# Side-chain swaps in a minibinder against a bacterial transposase

The target is a bacterial IS116/IS110/IS902 transposase C-terminal domain-containing protein.

Target sequence: MIEGGTPLQALEFANSRLKATPEELLDALDGDLTPAHRFVLREILQHIRELEACIARFDTQLLAELESHRWALDLLQTIPGIDAVGAAMLIVEIGLDMEAFGSPQRLASWAGVCPGNNESAGKRKSGRIRKGNPYVRRLLCEMANAVRRTKSMFQSKYSGLVIRRGHKRAIIALAHKILKIVFILLSRKAPYRDSQVDYKELMVQRNAPRWIAALRQYHMLPTAI

Starting binder, the first template: DDDDDDDSASTLVRLRFKLEDLVEQAIQLLLLIIAALRRDANGGDDGSDKVKPKIERFLEEYVKSVREFVREVVKAAIRALRDSR

This is the structural model for those sequences.
């Protein structure tokens, strides 16, 4: 089973892991494993799946606790690549009171996502930089990775930056941009609009599961779909 | 401050990040074990001896992370019990 290309296939299954079952991963490795090796790997894979299920339950509870803030969750999700859980986690960490921060720049400084300028010896904002919240910075970097994969201005911005500055600096620049946009959306209570986003396609992607379920319920779904 | 005034949502977010760390570490451990099993299956020399200490270090790191997560869950549970009284 494991041959010149098979180790890469096993790694791809592990890296795309959220969709592959333990049985599928073991089948990809099957030809070179003893029954004892297969048992151990199955147990480890099941353990990872159990941790992922635990995360899913935490996400469900978090969204339930933030139902009163649904207006903010909806606004943040207008940013391509931002989902409900990411929006919820960010709202928990930064709150909804943008006046308390005063400006997008102060929020970004507080979060620790100001690009490169923190290395400037003489130009730090005088005396008011509070200790950054490491969870906010981490979350924004995860969001930056999600938005760079969308068909949006974020993908274009990442592509331009990564060539000259590398992945890490490009991600920090995106994280900075995301947070400033979040400040504006929450302050003005207006949705994000991106000139490169196909909003009709996005609407279909967001609603299709619900529309398909309704069509099934009323027996309106063609057999070929 | 030992008395954590974090609300329930903040606690959920913190614990969720720790769970993400556990998943990442478990995946890394899995990949190391797969690599070790492939070396043994190929009948190579003593190359597997270099992989086993790395696996043990990753396992120790994973156990420490699990312990930290459990500590935070217990702390949150104790807080919840006191608030319900």
């Amino acid at each position: 089973m494991i041959e010149g290309g098979t180790p890469l296939q096993a790694l791809e299954f592990a890296n795309s892991r959220l969709k592959a079952t333990p049985e599928e991963l073991l089948d990809a490795l099957d030809g070179d494993l003893t029954p004892a090796h297969r048992f151990v790997l199955r147990e480890i894979l099941q353990h990872i799946r159990e941790l992922e299920a635990c995360i899913a339950r935490f996400d469900t509870q978090l969204l339930a606790e933030l139902e009163s803030h649904r207006w903010a969750l909806d606004l943040l999700q207008t940013i391509p690549g931002i989902d409900a859980v990411g929006a919820a986690m960010l709202i928990v960490e930064i709150g909804l009171d943008m006046e308390a921060f005063g400006s997008p720049q102060r929020l970004a400084s507080w979060a620790g996502v100001c690009p490169g300028n923190n290395e400037s010896a003489g130009k730090r904002k005088s005396g008011r930089i509070r200790k950054g919240n490491p969870y906010v910075r981490r979350l924004l970097c995860e969001m930056a990775n999600a938005v760079r994969r969308t068909k949006s201005m974020f993908q274009s911005k990442y592509s331009g930056l990564v060539i000259r500055r590398g992945h890490k600096r490009a991600i920090i620049a995106l994280a900075h941009k995301i947070l400033k946009i979040v400040f504006i959306l929450l302050s003005r209570k207006a949705p994000y609009r991106d000139s490169q986003v196909d909003y009709k396609e996005l609407m279909v992607q967001r609603n299709a599961p619900r529309w398909i379920a309704a069509l099934r319920q009323y027996h309106m779904l063609p057999t070929a779909i | 401050d030992d008395d954590d005034d974090d609300d329930s949502a903040s606690t959920l977010v913190r614990l969720r990040f720790k769970l993400e760390d556990l998943v990442e570490q478990a995946i890394q451990l899995l990949l190391l074990i797969i690599a070790a099993l492939r070396r043994d299956a190929n009948g190579g020399d003593d190359g597997s001896d270099k992989v086993k200490p790395k696996i043990e270090r990753f396992l120790e790191e994973y156990v420490k992370s699990v312990r930290e997560f459990v500590r935070e869950v217990v702390k949150a549970a104790i807080r919840a019990l006191r608030d319900s009284r």

All structures and binding outcomes here come from computed models of the interface, not from measurements.

1. Q: Are S8I, A9L and R38L good or bad for predicted binding? A: Neither, so the template stays. The binder gives up two hydrogen bonds to target Glu65, while its Leu9 rests against that residue and its Leu38 reaches target Asp32. The new packing may offset the loss.

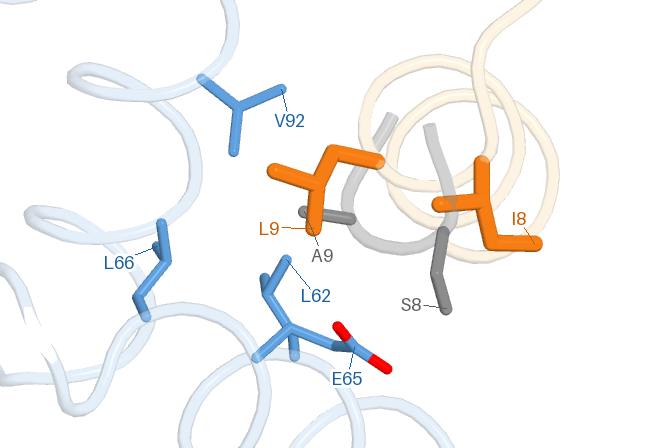
A9L and S8I near target Glu65 and Val92, with old side chains gray, new ones orange and target residues blue. Throughout, dashed lines are the polar contacts of just the one model drawn; the description keeps to bonds found in a majority of the models.

2. Q: How does the design with A9F, F17D, E20S and V23Y compare with the template in predicted affinity? A: It falls short. Binder Tyr23 gains a hydrogen bond to target Glu52, but Asp17 loses target Met89, and Ser20 cannot form a salt bridge with target Arg138. A carboxylate probably suits the largely hydrophobic site around position 17 poorly.

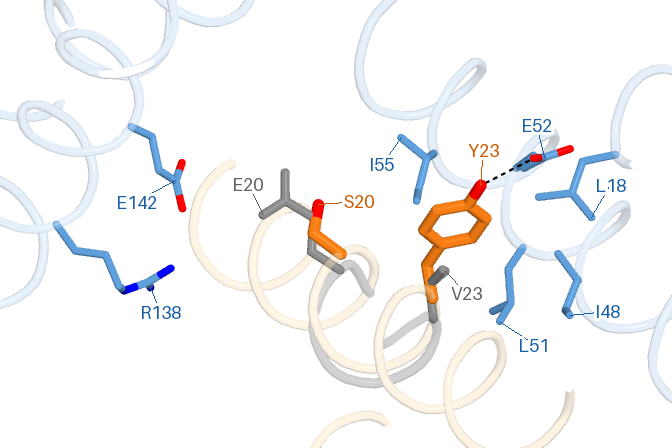
V23Y and E20S with target Glu52, Ile55 and Arg138.

3. Q: Is the design with V13N, L22K and Y62F expected to outperform the template? A: No, it does far worse. Binder Asn13 puts a polar group beside target Met89 and Val92, Lys22 only grazes target Leu51, and Phe62 lacks the hydroxyl that bonded to target His47. New hydrogen bonds from Asn13 apparently cannot compensate.

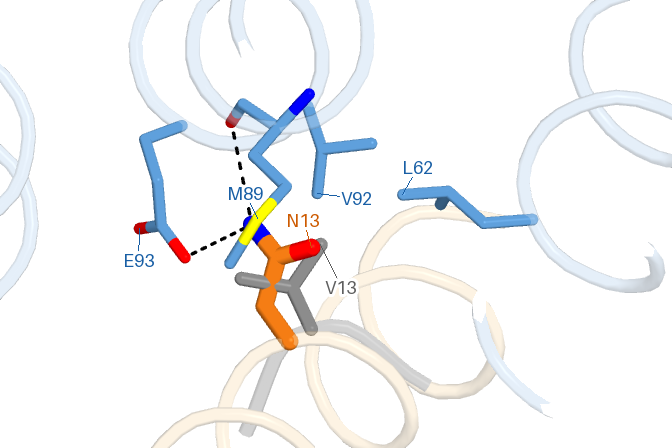
V13N among target Leu62, Met89, Val92 and Glu93.

4. Q: Which way does predicted binding move with A9L, R38L and Y62R? A: Downward. Binder Arg62 loses target His47, and the binder shifts position. The other two swaps were tolerated in design 1, which makes Y62R the likeliest cause.

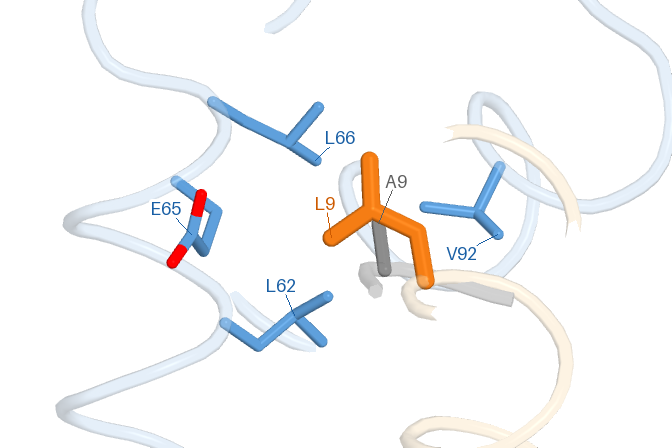
A9L beside target Glu65 and Val92.

5. Q: Are L12F, R14N, R16Y and E20D good or bad for modelled binding? A: Very bad. Binder Tyr16 touches more residues than arginine did, but trades the salt bridge with target Asp59 for a hydrogen bond. Binder Phe12 loses target Gln61 and Glu65. The charge pair may be worth more than the added surface.

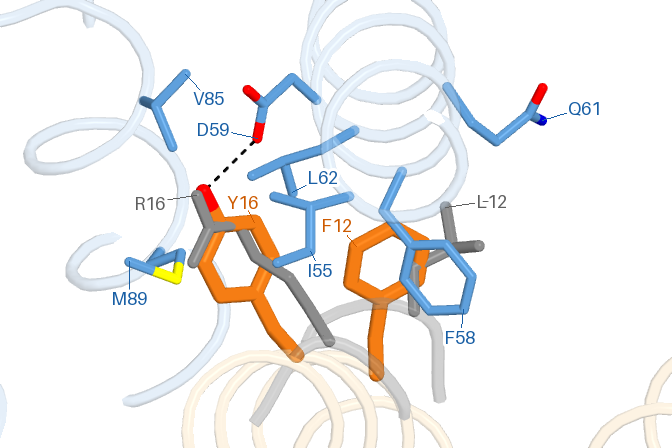
R16Y and L12F with target Phe58, Asp59 and Leu62.

6. Q: How does predicted affinity with F17H, D21G and I33M compare with the template's? A: It matches closely, and the template stays. Binder His17 still lies against target Met89 and Tyr135, while Met33 remains peripheral. Gly21 gives up a salt bridge to target Arg138, which suggests that this bridge is dispensable.

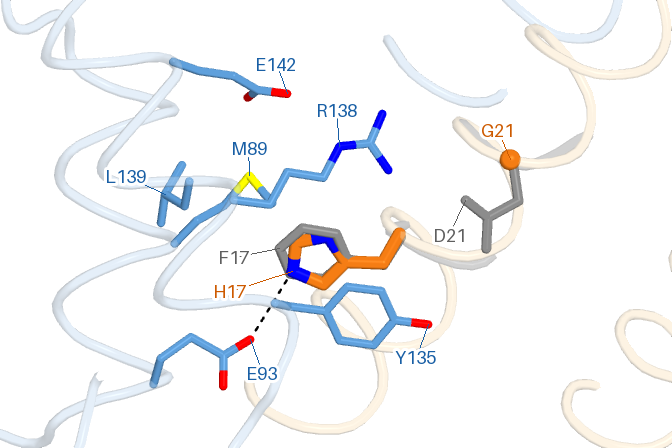
F17H and D21G with target Met89, Tyr135 and Arg138.

7. Q: Does the design with A9V, E20F, V23M and L30V beat the template in predicted binding? A: No, it underperforms. Binder Phe20 and Met23 both reach target Ile55, but position 20 loses its salt bridge to target Arg138, and the shorter Val30 misses target Ile48. Either loss could be responsible.

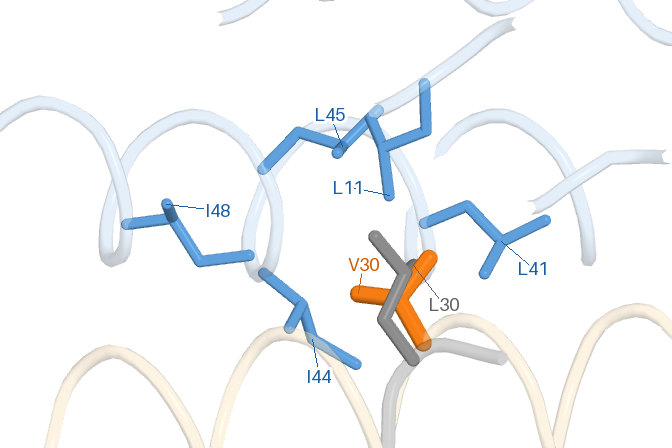
L30V near target Ile44, Leu45 and Ile48.

8. Q: In which direction do R14P, L22Q and L30K move computed binding? A: Sharply downward. Binder Leu30 touched target Ile44, Leu45 and Ile48, whereas lysine keeps only Ile44. Binder Gln22 sets an amide against target Leu51. Polar groups probably suit this greasy surface badly, and proline may also strain the binder's first helix.

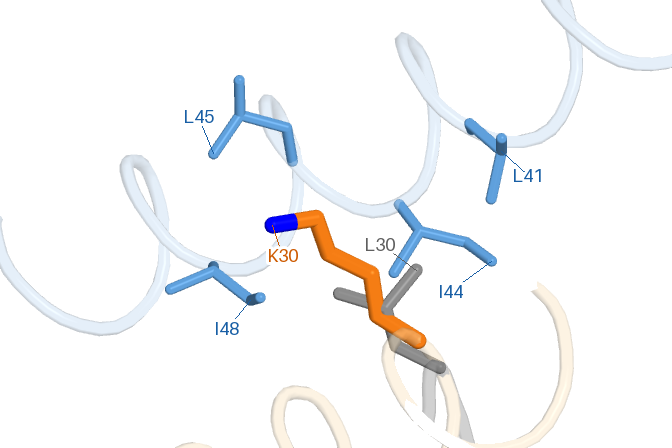
L30K near target Ile44, Leu45 and Ile48.

9. Q: Good or bad for predicted binding: R16K, I33M, L37I and Y62M? A: Bad. Binder Lys16 and Ile37 keep their predecessors' partners, including the salt bridge to target Asp59. The visible loss is on the binder's second helix, where Met62 leaves target His47, echoing design 4.

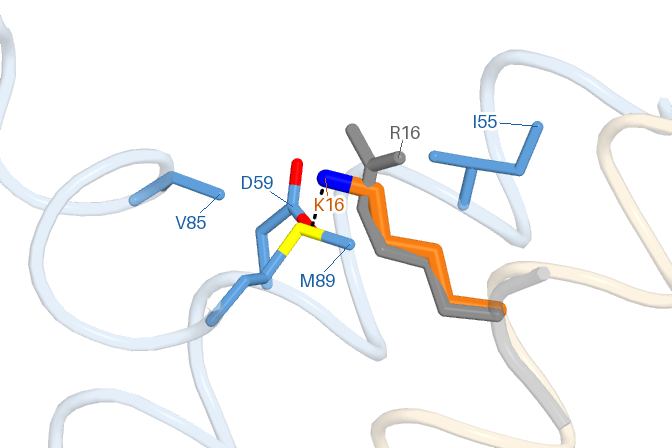
R16K with target Ile55, Asp59 and Met89.

10. Q: How does the design with F17L, L19Y, L31R and L37A compare in expected affinity? A: It falls short of the template. Binder Leu17 adds target Leu139 and Tyr19 adds target Leu51, but Arg31 loses target Leu11 and Ala37 loses target Leu41. The hydrophobic losses late in the helix may outweigh those gains.

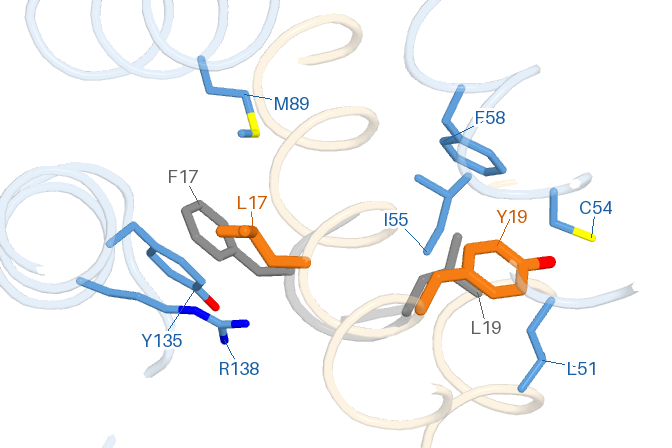
F17L and L19Y with target Leu51, Phe58, Met89 and Tyr135.

11. Q: Is the design with R16V, F17L, E20N and L22W predicted to outperform the template? A: No, it does much worse. The binder cannot be placed reliably, so no contacts explain the result. Removing the charges that paired with target Asp59 and Arg138 is one plausible cause.

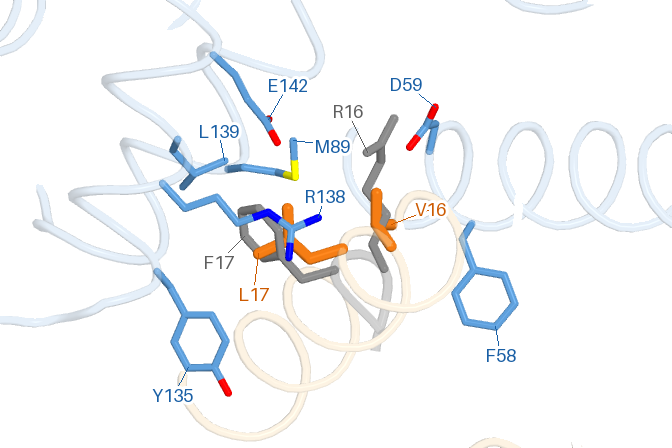
F17L and R16V with target Asp59, Met89 and Arg138.

12. Q: Which way does modelled binding go with L12M, L19M, E20S and D21E? A: Downward. Both methionines keep the leucines' partners, and binder Glu21 still pairs with target Arg138. Binder Ser20 loses its bridge to that arginine, the likeliest cost, although a backbone hydrogen bond from binder Ala9 to target Glu65 also disappears.

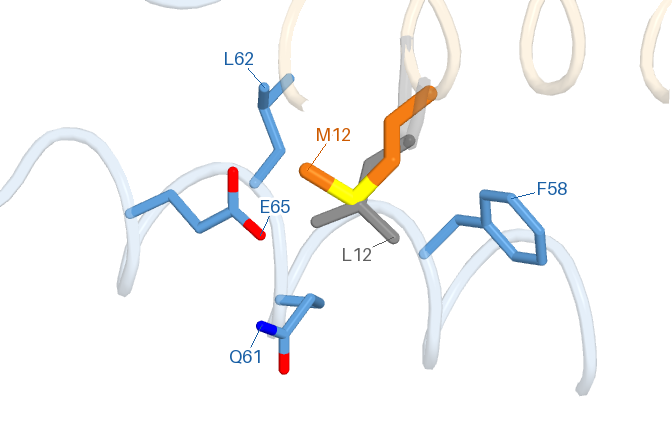
L12M among target Phe58, Gln61, Leu62 and Glu65.

13. Q: Are S10Q, F17L, A36F and Y62H good or bad for predicted binding? A: Good, and all four enter the template. Target Glu93 gains a hydrogen bond from binder Gln10 and a salt bridge from binder Arg14. Binder Leu17 adds target Leu139 and a backbone hydrogen bond to target Arg138, His62 preserves the bond to target His47, and Phe36 makes no lasting contact. The Leu17 and Arg14 contacts also appeared in design 10, so they alone do not guarantee improvement.

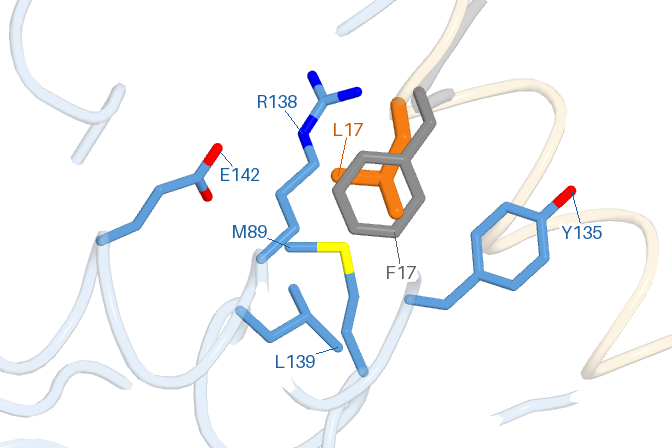
F17L among target Met89, Tyr135, Arg138 and Leu139.

14. Q: How does the design with R14W, L17W and I33F compare with the new template in predicted affinity? A: They are about level, so the template stays. The binder shifts, losing its bonds to target Glu93 and the bridge from its Glu20 to target Arg138. Restored hydrogen bonds to target Glu65, and Phe33 lying against target Val40, Leu41 and Ile44, may compensate.

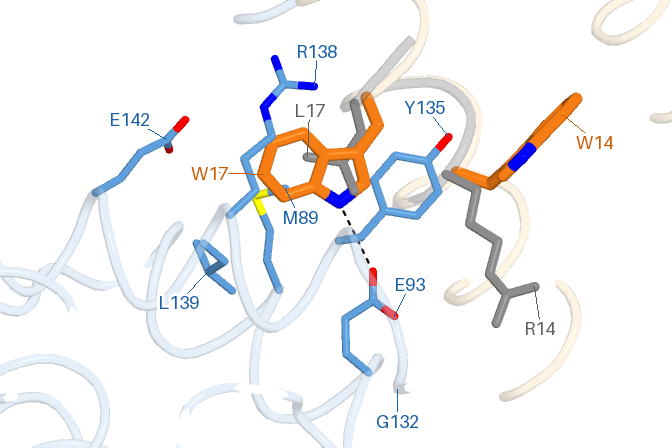
L17W and R14W with target Met89, Glu93 and Tyr135.

15. Q: Does the design with L15W, R16Y and D21Q outperform the template in computed binding? A: No, it falls far behind. Binder Trp15 keeps target Phe58, but Tyr16 and Gln21 forfeit salt bridges to target Asp59 and Arg138, respectively. Binder Leu17 also loses that arginine. As in design 5, suspicion falls on R16Y, though neither design isolates it.

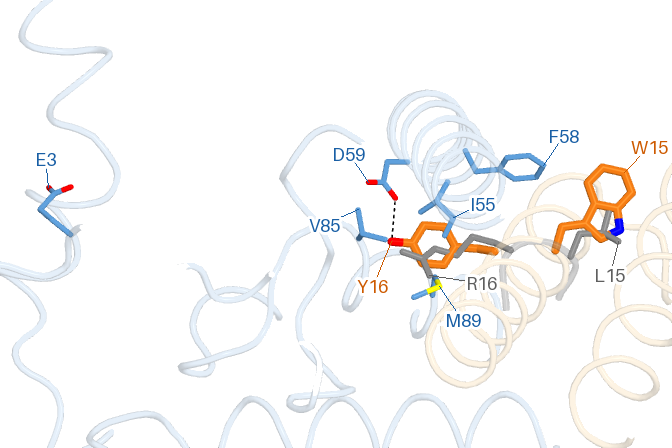
R16Y and L15W with target Phe58, Asp59 and Met89.

16. Q: Which way does predicted binding move with I34T, L37F and F69W? A: Upward, and all three enter the template. Binder Phe37 adds target Val40 while keeping His37 and Leu41, and binder Trp69 spans target Cys54 as well as Phe58. Binder Thr34 loses target Leu29 and only brushes Leu41. The larger aromatic side chains probably cover enough hydrophobic surface to repay that loss.

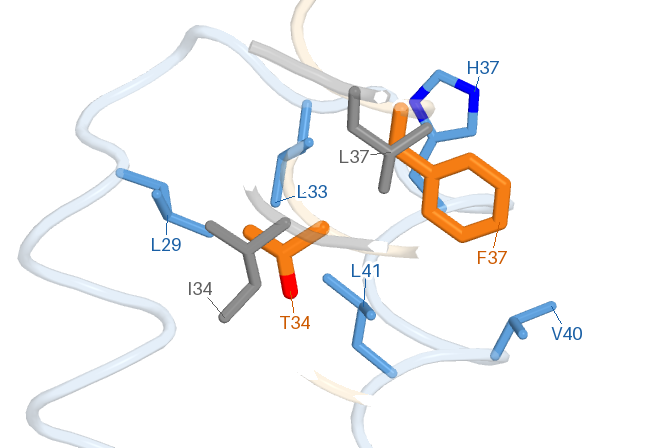
L37F and I34T with target Leu29, His37, Val40 and Leu41.

The best design overall is design 16, which carries S10Q, F17L, I34T, A36F, L37F, Y62H and F69W and is predicted to bind better than the start.

Its sequence: DDDDDDDSAQTLVRLRLKLEDLVEQAIQLLLLITAFFRRDANGGDDGSDKVKPKIERFLEEHVKSVREWVREVVKAAIRALRDSR

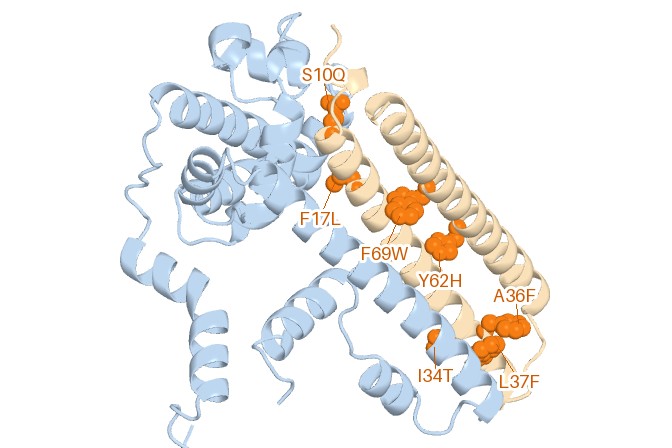
The final complex, with the target pale blue, the binder pale orange and side chains that differ from the start as orange spheres.

The predictions favor a long hydrophobic face on the binder's first helix. Binder Leu12, Val13, Leu15, Leu19, Leu22, Val23 and Leu30 cover the target from Ile44 to Leu62, while an uncharged leucine or ring at binder position 17 meets target Met89 and Tyr135. Aromatic side chains at binder positions 37 and 69 extend this coverage.

They also favor specific polar partners: binder Arg16 for target Asp59, binder Glu20 for target Arg138, binder Gln10 and Arg14 for target Glu93, and tyrosine or histidine at binder position 62 for target His47.

They disfavor replacing binder Arg16, Glu20 or Leu22, putting polar groups at 13 or 30, shrinking 30 or 37, adding a mid-helix proline, and losing the hydrogen bond at 62. Because the swaps always come in groups, each of these preferences is an inference.